Interviewer: The target is 4-amino-4-deoxychorismate lyase from Tannerella, with the sequence: MFLETIRIQDGHAHHVADHIDRMRRTALHFGFTAPALPADLDALVPHDLRTGIVRCRIVYDHTLREITFTPYRRRRLERLIAVDAGAMDYAFKYADRSPLERPNLQLSEADELLFVRGGYVTDTSYTNLILRRGQELFTPDTFLLDGTCRRRLLRAAQVRTAQVRLSDLPAYDELLLVNAMMPLGEALRLPVTSVVTDFFTFAP

The starting minibinder is: GETTVIIIIKEDGKVLGQLVVDDEGPSKLVLYGVDPETEQEILEELRELWEEIKDELSPEEVREALRELVQEKLEELEQ

Structure prediction before any mutation:
């Protein structure tokens, strides 16, 4: 089973076509036909959730399984804890998110994981990474998940790909965390010094 | 309300209906080809089950239990 997370703003679903495209790419890879989304997703938004930002979560396989609407609340992050991704596979948005978890780390609510693979930065557990240097924006080509927001930014030439080692971070001014719920203009912004590497160890 | 879940009821890849669950439990059931009186009876059973398990199981486990009860009821109607 797989997920889509669709931003609802004031009762209107945003970028539904990009989510349908990802569903089709996922289904193609796994050898099934992507299920259709309801033709009028906006009409399904509960009446009391038609103001503000709402997360629409789709659970699917060859059929739709669940559609969930939840008021969206942004996290306040202070630290990104660098961890080894190892051989973890999250190239598709699986409903099982356990590969993105590190329960042995006692993370506070203000801590988020930053996955590193082969010395290169990738994603957090729920965002793609954008790095700012002056007026230029870069995104790692070593991503774990090719997020719909990331793809849209690249298509619009608003960001460029880069290979970014964990050791390269001090050359950048700022980190911006993006996903379907937090587009570029609403990204979570952190200084590069928010990345904690004290417990990071490369896989042999 | 905080969260509303629309559970898609299916059999062999075919959509047979949907169940709406909010913070107060099962609120609406639609089963295609099932008369409204039978739908309401099943909805009442779902609400009774929800009251029994809502504080004992995770939200995901609760939704799965509700889905299984609907599936069981649909199988009974096919007899």
């Amino acid at each position: 089973m797989f997920l889509e997370t669709i931003r609802i703003q004031d009762g209107h679903a945003h970028h539904v076509a990009d989510h349908i495209d990802r569903m089709r790419r996922t289904a193609l890879h796994f050898g099934f036909t992507a299920p259709a989304l309801p033709a009028d997703l906006d009409a399904l938004v509960p009446h009391d959730l038609r103001t503000g930002i709402v997360r629409c979560r789709i659970v699917y396989d060859h059929t739709l399984r669940e559609i969930t609407f939840t008021p969206y609340r942004r996290r306040r992050l202070e630290r990104l804890i660098a961890v080894d991704a190892g051989a973890m596979d999250y190239a598709f948005k699986y409903a099982d998110r356990s590969p993105l978890e590190r329960p042995n780390l006692q993370l506070s609510e203000a801590d988020e994981l930053l996955f590193v693979r082969g010395g290169y930065v990738t994603d957090t557990s729920y965002t793609n990474l954008i790095l700012r240097r002056g007026q230029e924006l870069f995104t790692p080509d070593t991503f774990l998940l090719d997020g719909t927001c990331r793809r849209r930014l690249l298509r619009a030439a608003q960001v460029r790909t880069a290979q970014v080692r964990l050791s390269d971070l001090p050359a950048y001014d700022e980190l911006l965390l993006v996903n379907a719920m937090m587009p570029l203009g609403e990204a979570l912004r952190l200084p590069v010094t928010s990345v904690v590497t004290d417990f990071f160890t490369f896989a042999p | 309300g905080e969260t509303t879940v629309i559970i898609i009821i299916k059999e062999d890849g075919k959509v047979l209906g949907q169940l709406v669950v909010d913070d107060e439990g099962p609120s609406k059931l639609v089963l295609y080809g099932v008369d409204p009186e039978t739908e309401q009876e099943i909805l009442e059973e779902l609400r009774e089950l929800w009251e029994e398990i809502k504080d004992e199981l995770s939200p995901e486990e609760v939704r799965e239990a509700l889905r299984e009860l609907v599936q069981e009821k649909l199988e009974e109607l096919e007899q």

All structures and binding outcomes here are computed predictions, not measurements.

What does p.Thr3Ser/p.Val5Ser do to the binder?

Designer: It outperforms the starting design in silico and becomes the current lead. Binder Ser3 keeps the hydrogen bond to target Thr70. Val5 rests against target Glu66 and Thr68, whereas Ser5 gives up Glu66 and adds a hydrogen bond to Thr68. A hydroxyl may suit that polar neighbour, though neither substitution is tested alone.

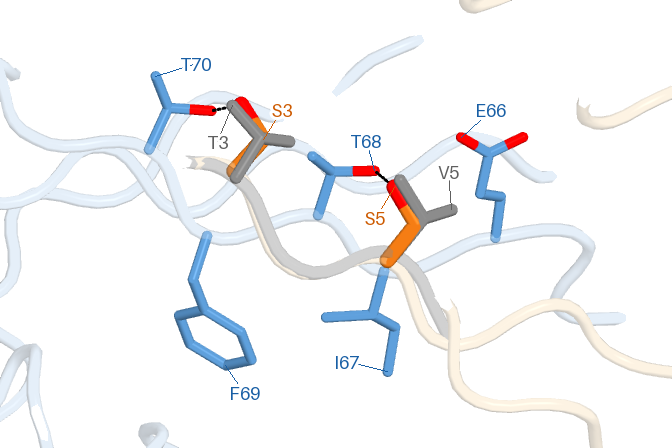
Binder p.Thr3Ser/p.Val5Ser, with old side chains gray, new ones orange, and target Glu66 through Thr70 blue. Each close-up shows one of several predicted models, with close polar atoms joined by dashes; some don't hold up in repeat predictions, and the text doesn't count them.

Interviewer: And p.Ser3Thr/p.Gly13Glu/p.Glu24Asp?

Designer: That underperforms in silico, so the lead stands. Binder position 3 still bonds to target Thr70, Glu13 only grazes the target, and position 24 has no stable contact. Binder Glu2 now sits near target Asp48, which might bring repulsion.

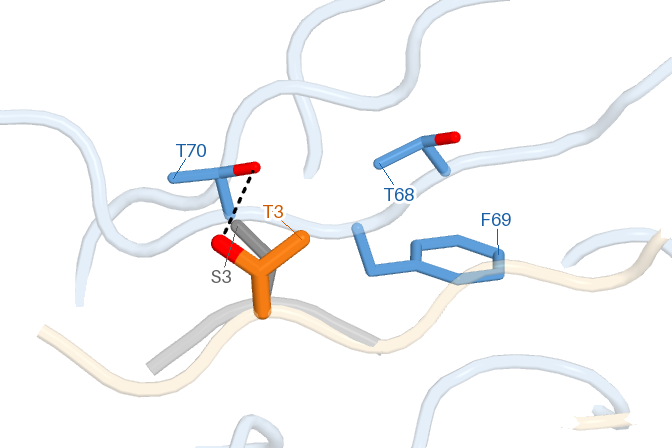
Binder p.Ser3Thr beside target Thr68, Phe69 and Thr70.

Interviewer: How does p.Ser3Trp/p.Thr4Arg/p.Ser5Met fare?

Designer: It underperforms heavily in silico and is dropped. No reliable pose emerges, so the new contacts are unknown. Three larger side chains on the binder's first strand may disturb its backbone pairing with target Phe69.

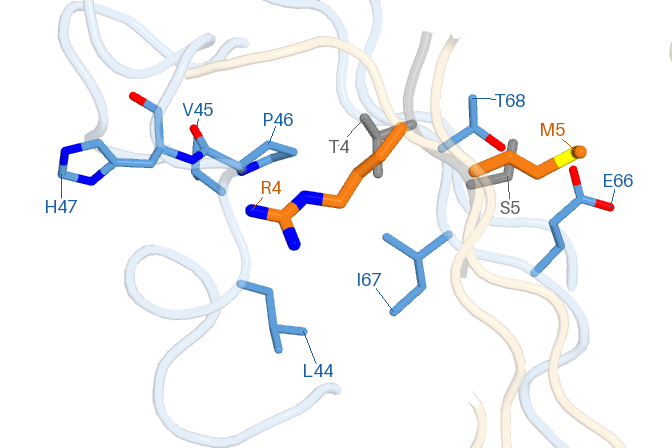
Binder p.Thr4Arg/p.Ser5Met laid onto the earlier pose, near target Leu44, Pro46, Ile67 and Thr68.

Interviewer: What about p.Ser5Leu/p.Ile9Thr/p.Leu16Gln?

Designer: This outperforms the current lead by a wide margin in silico and replaces it. The binder strand slides by one residue: Ser3 takes over Thr4's backbone bond to target Phe69, and Glu2 takes over Ser3's bond to target Thr70. Binder position 5 leaves target Thr68 to pair with and pack against target Ile67, a plausible home for a hydrophobic leucine. Binder Thr9 and Gln16 make little or no contact, but their effects aren't separated.

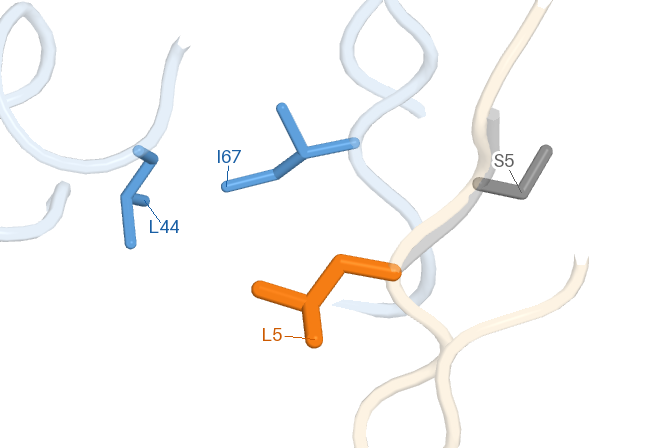
Binder p.Ser5Leu near target Leu44 and Ile67, with the earlier binder laid onto the variant's pose.

Interviewer: What happens with p.Gly1Leu/p.Gly13Ala/p.Arg67Gln?

Designer: It underperforms badly in silico and is discarded. In the lead, the binder's helical Arg67 forms a salt bridge with target Glu66 and bonds to the backbone of target Arg65. Neutral glutamine cannot keep that bridge, but without a trustworthy pose this explanation is tentative.

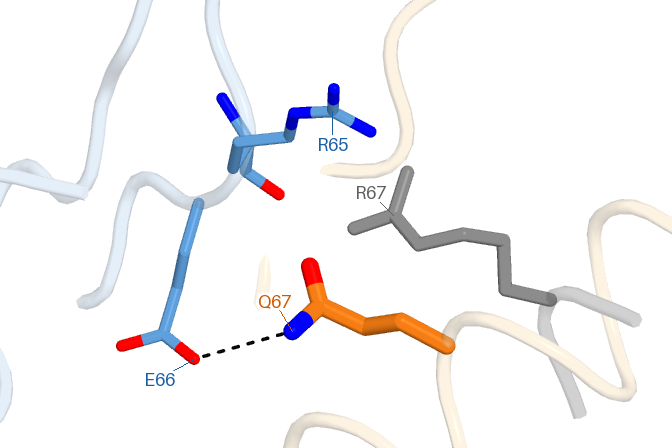
Binder p.Arg67Gln with target Arg65 and Glu66.

Interviewer: And p.Ser3Thr/p.Gln18Tyr?

Designer: The pair outperforms in silico, and both carry forward. Binder Thr3 keeps the backbone bond to target Phe69 and adds packing against target Pro46, perhaps through its extra methyl group in the shifted pose. Binder Leu5 also gains contact with Phe69. Tyr18, on the binder's second strand, has no consistent contact here, yet could contribute.

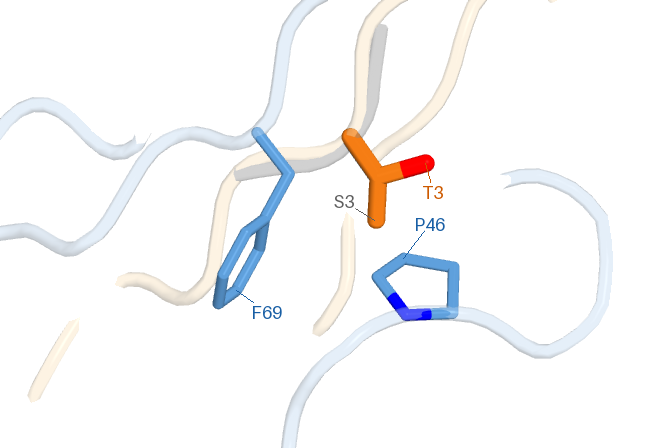
Binder p.Ser3Thr with target Pro46 and Phe69.

Interviewer: How about p.Glu2Leu/p.Leu5Ile/p.Arg67Val?

Designer: In silico it greatly underperforms the lead, which stays. Binder Leu2 cannot keep the hydrogen bond to target Thr70, and Ile5 touches target Leu44 but no longer Phe69. The binder helix also loses its salt bridges to target Glu66 and Arg65. Any of these losses could matter.

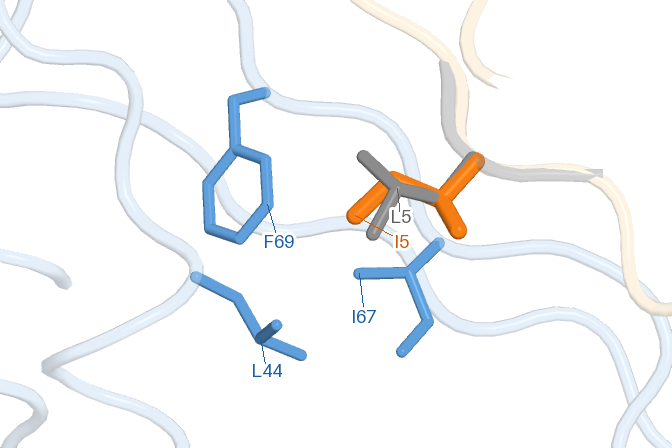
Binder p.Leu5Ile among target Leu44, Ile67 and Phe69.

Interviewer: What comes of p.Glu2Lys/p.Thr3Leu/p.Leu5Trp?

Designer: It underperforms in silico and isn't kept. Binder Leu3 and Trp5 preserve their predecessors' contacts, and Trp5 even adds a hydrogen bond to the backbone of target Leu44. However, binder Lys2 loses the bond to target Thr70, and binder Glu64 its bridge to target Arg65, which may outweigh that gain.

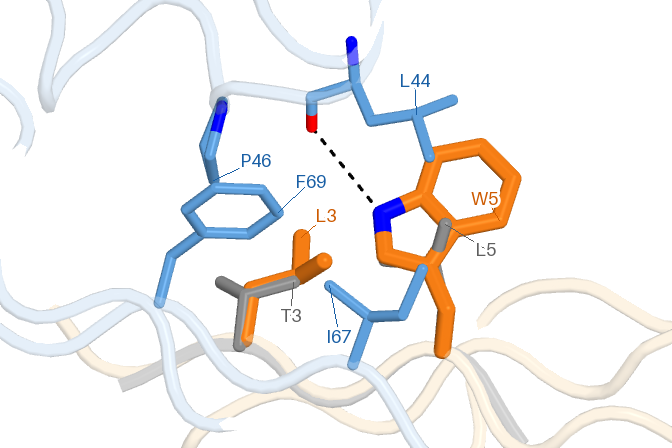
Binder p.Thr3Leu/p.Leu5Trp with target Leu44, Pro46, Ile67 and Phe69.

Interviewer: And p.Gly13Glu/p.Glu24Asp by themselves?

Designer: They come out about level in silico, leaving the lead unchanged. Like glycine, binder Glu13 only brushes target Thr63, while position 24 stays uninvolved. Binder Asp12 gains bonds to target His62 and Arg65 as binder Glu64 loses its bridge to that arginine, possibly an even trade.

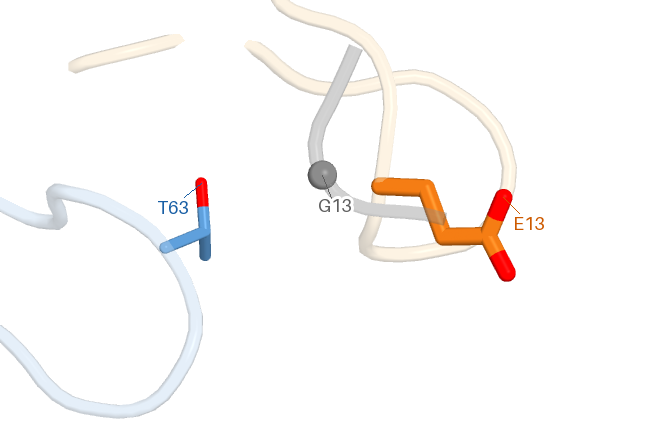
Binder p.Gly13Glu beside target Thr63.

Interviewer: What does the trial of p.Thr9Glu/p.Gly13Asp show?

Designer: The variant underperforms in silico and is set aside. Binder Glu9 lies against target Thr63, which Thr9 only skims, but Asp13 makes no lasting contact. The bridge from binder Glu64 to target Arg65 disappears without a replacement, which may be the cost.

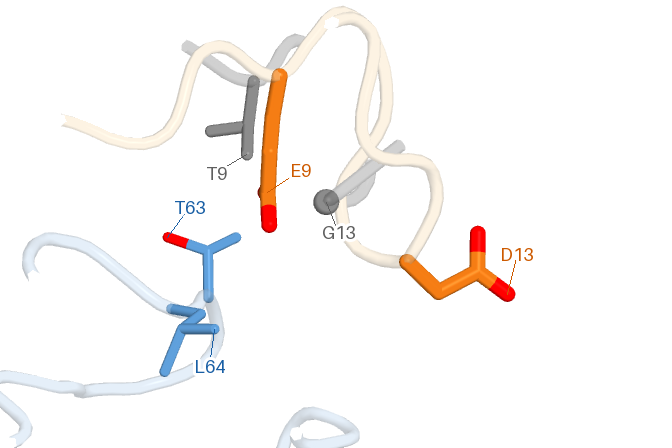
Binder p.Thr9Glu/p.Gly13Asp near target Thr63 and Leu64.

Interviewer: And p.Gly1Met/p.Leu5Val/p.Arg67Lys?

Designer: It underperforms sharply in silico, so none is retained. Binder Met1 adds no firm contact. The shorter Val5 keeps its backbone bond but loses packing with target Leu44 and Phe69. Binder Lys67, though still positive, loses both the bridge to target Glu66 and the bond to target Arg65's backbone. Side-chain reach may matter at both positions.

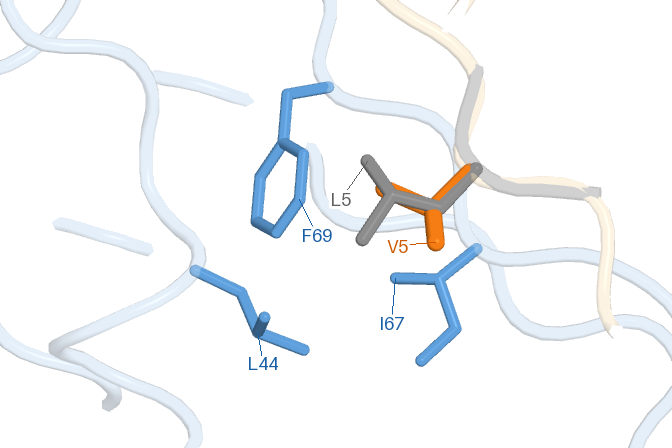
Binder p.Leu5Val with target Leu44, Ile67 and Phe69.

Interviewer: How does p.Ile7Met/p.Glu64Asp compare?

Designer: It roughly ties in silico, and the lead remains. Binder Met7 keeps isoleucine's contacts with target Leu64 and Arg65 and also reaches target Ile67. The shorter binder Asp64 loses the bridge to Arg65, so the effects may cancel, or both may be small.

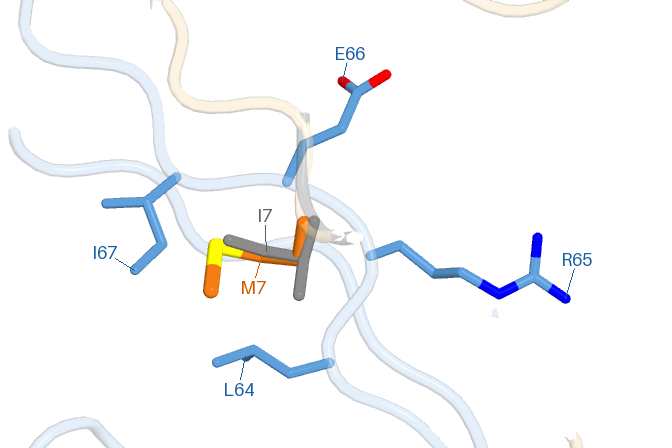
Binder p.Ile7Met alongside target Leu64 through Ile67.

Interviewer: What about p.Gly13Glu/p.Val70Ala/p.Gln71Glu?

Designer: This one outperforms in silico and becomes the current lead. Binder Glu13 still hardly meets target Thr63, and helix positions 70 and 71 have no stable target contact before or after. Binder Asp12 engages target His62 and Arg65, while binder Glu64 and Arg67 let go of that arginine, removing bonds but also a like-charge approach. A similar rearrangement accompanies the level result for p.Gly13Glu/p.Glu24Asp, so the contacts don't fully explain the gain.

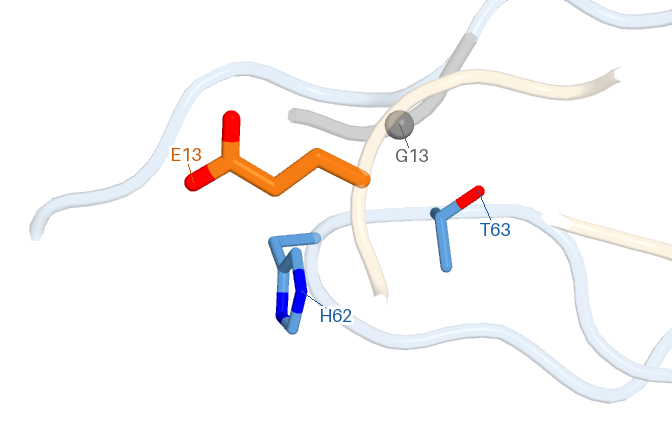
Binder p.Gly13Glu near target His62 and Thr63.

Interviewer: And p.Leu5Met/p.Ile7Gln?

Designer: It underperforms by a large margin in silico and is dropped. Both backbone bonds survive, but binder Met5 loses packing with target Phe69, and polar Gln7 loses packing with target Arg65. Strand pairing seems to need well-fitted hydrophobic side chains alongside it.

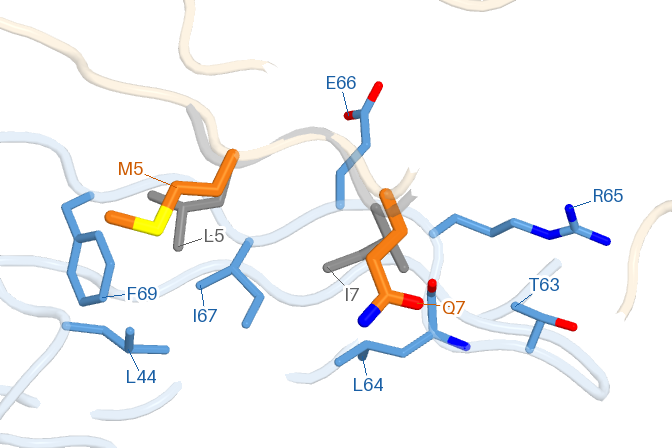
Binder p.Leu5Met/p.Ile7Gln with target Leu44, Leu64, Arg65, Ile67 and Phe69.

Interviewer: What happens with p.Thr3Ser/p.Leu5Phe/p.Thr9Asp?

Designer: In silico it underperforms severely, and the lead holds. Binder Ser3 loses contact with target Pro46, while Asp9 only grazes the target. Phe5 keeps leucine's partners, target Leu44 and Phe69. Its rigid ring might fit less well, but the contacts alone don't account for so large a drop.

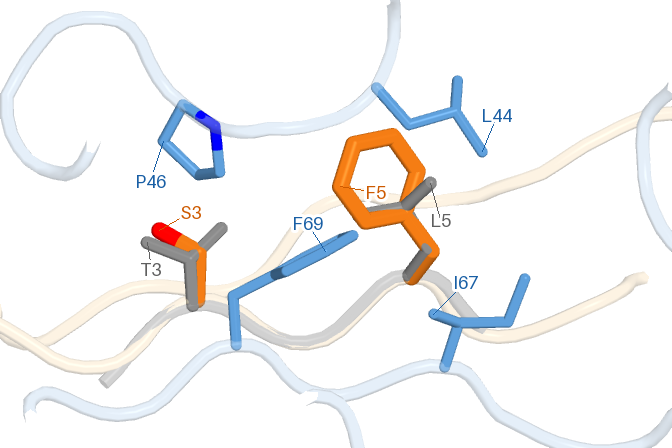
Binder p.Thr3Ser/p.Leu5Phe with target Leu44, Pro46, Ile67 and Phe69.

Interviewer: How does p.Thr4Tyr/p.Ile6Phe/p.Asp12Glu do?

Designer: It strongly underperforms in silico and isn't carried forward. The pose changes, with binder Tyr4 and Phe6 taking the backbone bonds to target Phe69 and Ile67, perhaps because their rings favor the hydrophobic patch around target Pro46. Binder Thr4's bond to target Thr68 is gone, and Glu12 lacks Asp12's links to target His62 and Arg65.

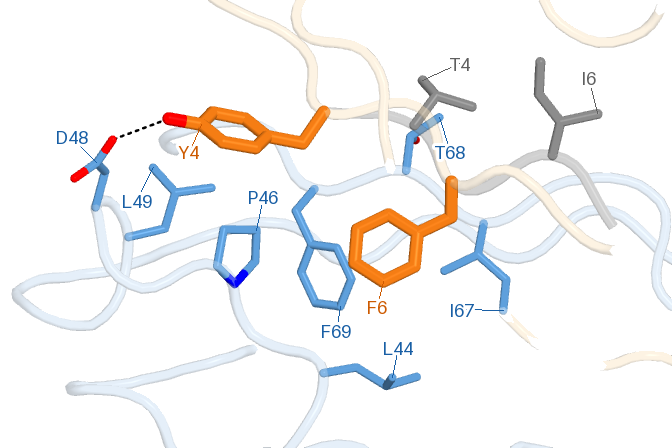
Binder p.Thr4Tyr/p.Ile6Phe with target Leu44, Pro46, Asp48, Leu49, Ile67 and Phe69.

Interviewer: And p.Ile7Ala/p.Glu13Asn?

Designer: That underperforms in silico, so the lead stays. The small binder Ala7 keeps its contacts with target Arg65 but no longer reaches target Leu64. Binder Asn13 gains a hydrogen bond to target His62, apparently too little to offset that and the loss of binder Asp12's bridge to Arg65.

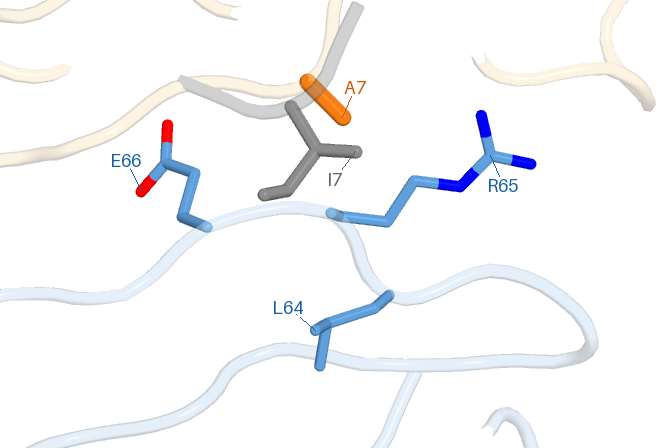
Binder p.Ile7Ala beside target Leu64, Arg65 and Glu66.

Interviewer: Which design is best overall?

Designer: The one carrying p.Val5Leu/p.Ile9Thr/p.Gly13Glu/p.Leu16Gln/p.Gln18Tyr/p.Val70Ala/p.Gln71Glu, with position 3 back at threonine. It far outperforms the start in silico, and its interface is confidently predicted.

Its sequence is: GETTLIIITKEDEKVQGYLVVDDEGPSKLVLYGVDPETEQEILEELRELWEEIKDELSPEEVREALRELAEEKLEELEQ

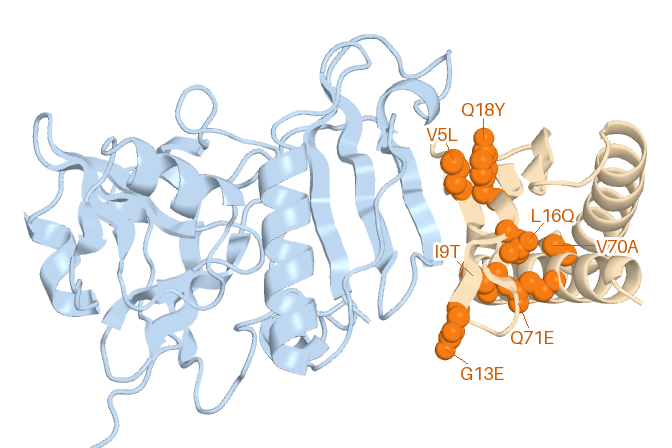
The final complex, with the target pale blue, the binder pale orange, and side chains that differ from the start as orange spheres.

Interviewer: So what does this target want from a binder?

Designer: The predictions favor a strand whose positions 3, 5 and 7 pair through the backbone with target Phe69, Ile67 and Arg65. They favor threonine at 3 against target Pro46, leucine at 5 against target Leu44 and Phe69, and a sizeable hydrophobic residue at 7, isoleucine or perhaps methionine, against target Leu64. Binder Tyr18 also meets Leu44 in the final model.

Around that core, the preferred contacts are polar: binder Glu2 to target Thr70, binder Thr4 to target Thr68, binder Asp12 to target His62 and Arg65, and binder Arg63 to target Glu66.

The predictions disfavor replacing binder Leu5 or Arg67, putting a small or polar residue at 7, and loading the first strand with aromatics. Because those substitutions all come in combinations, each warning remains an inference.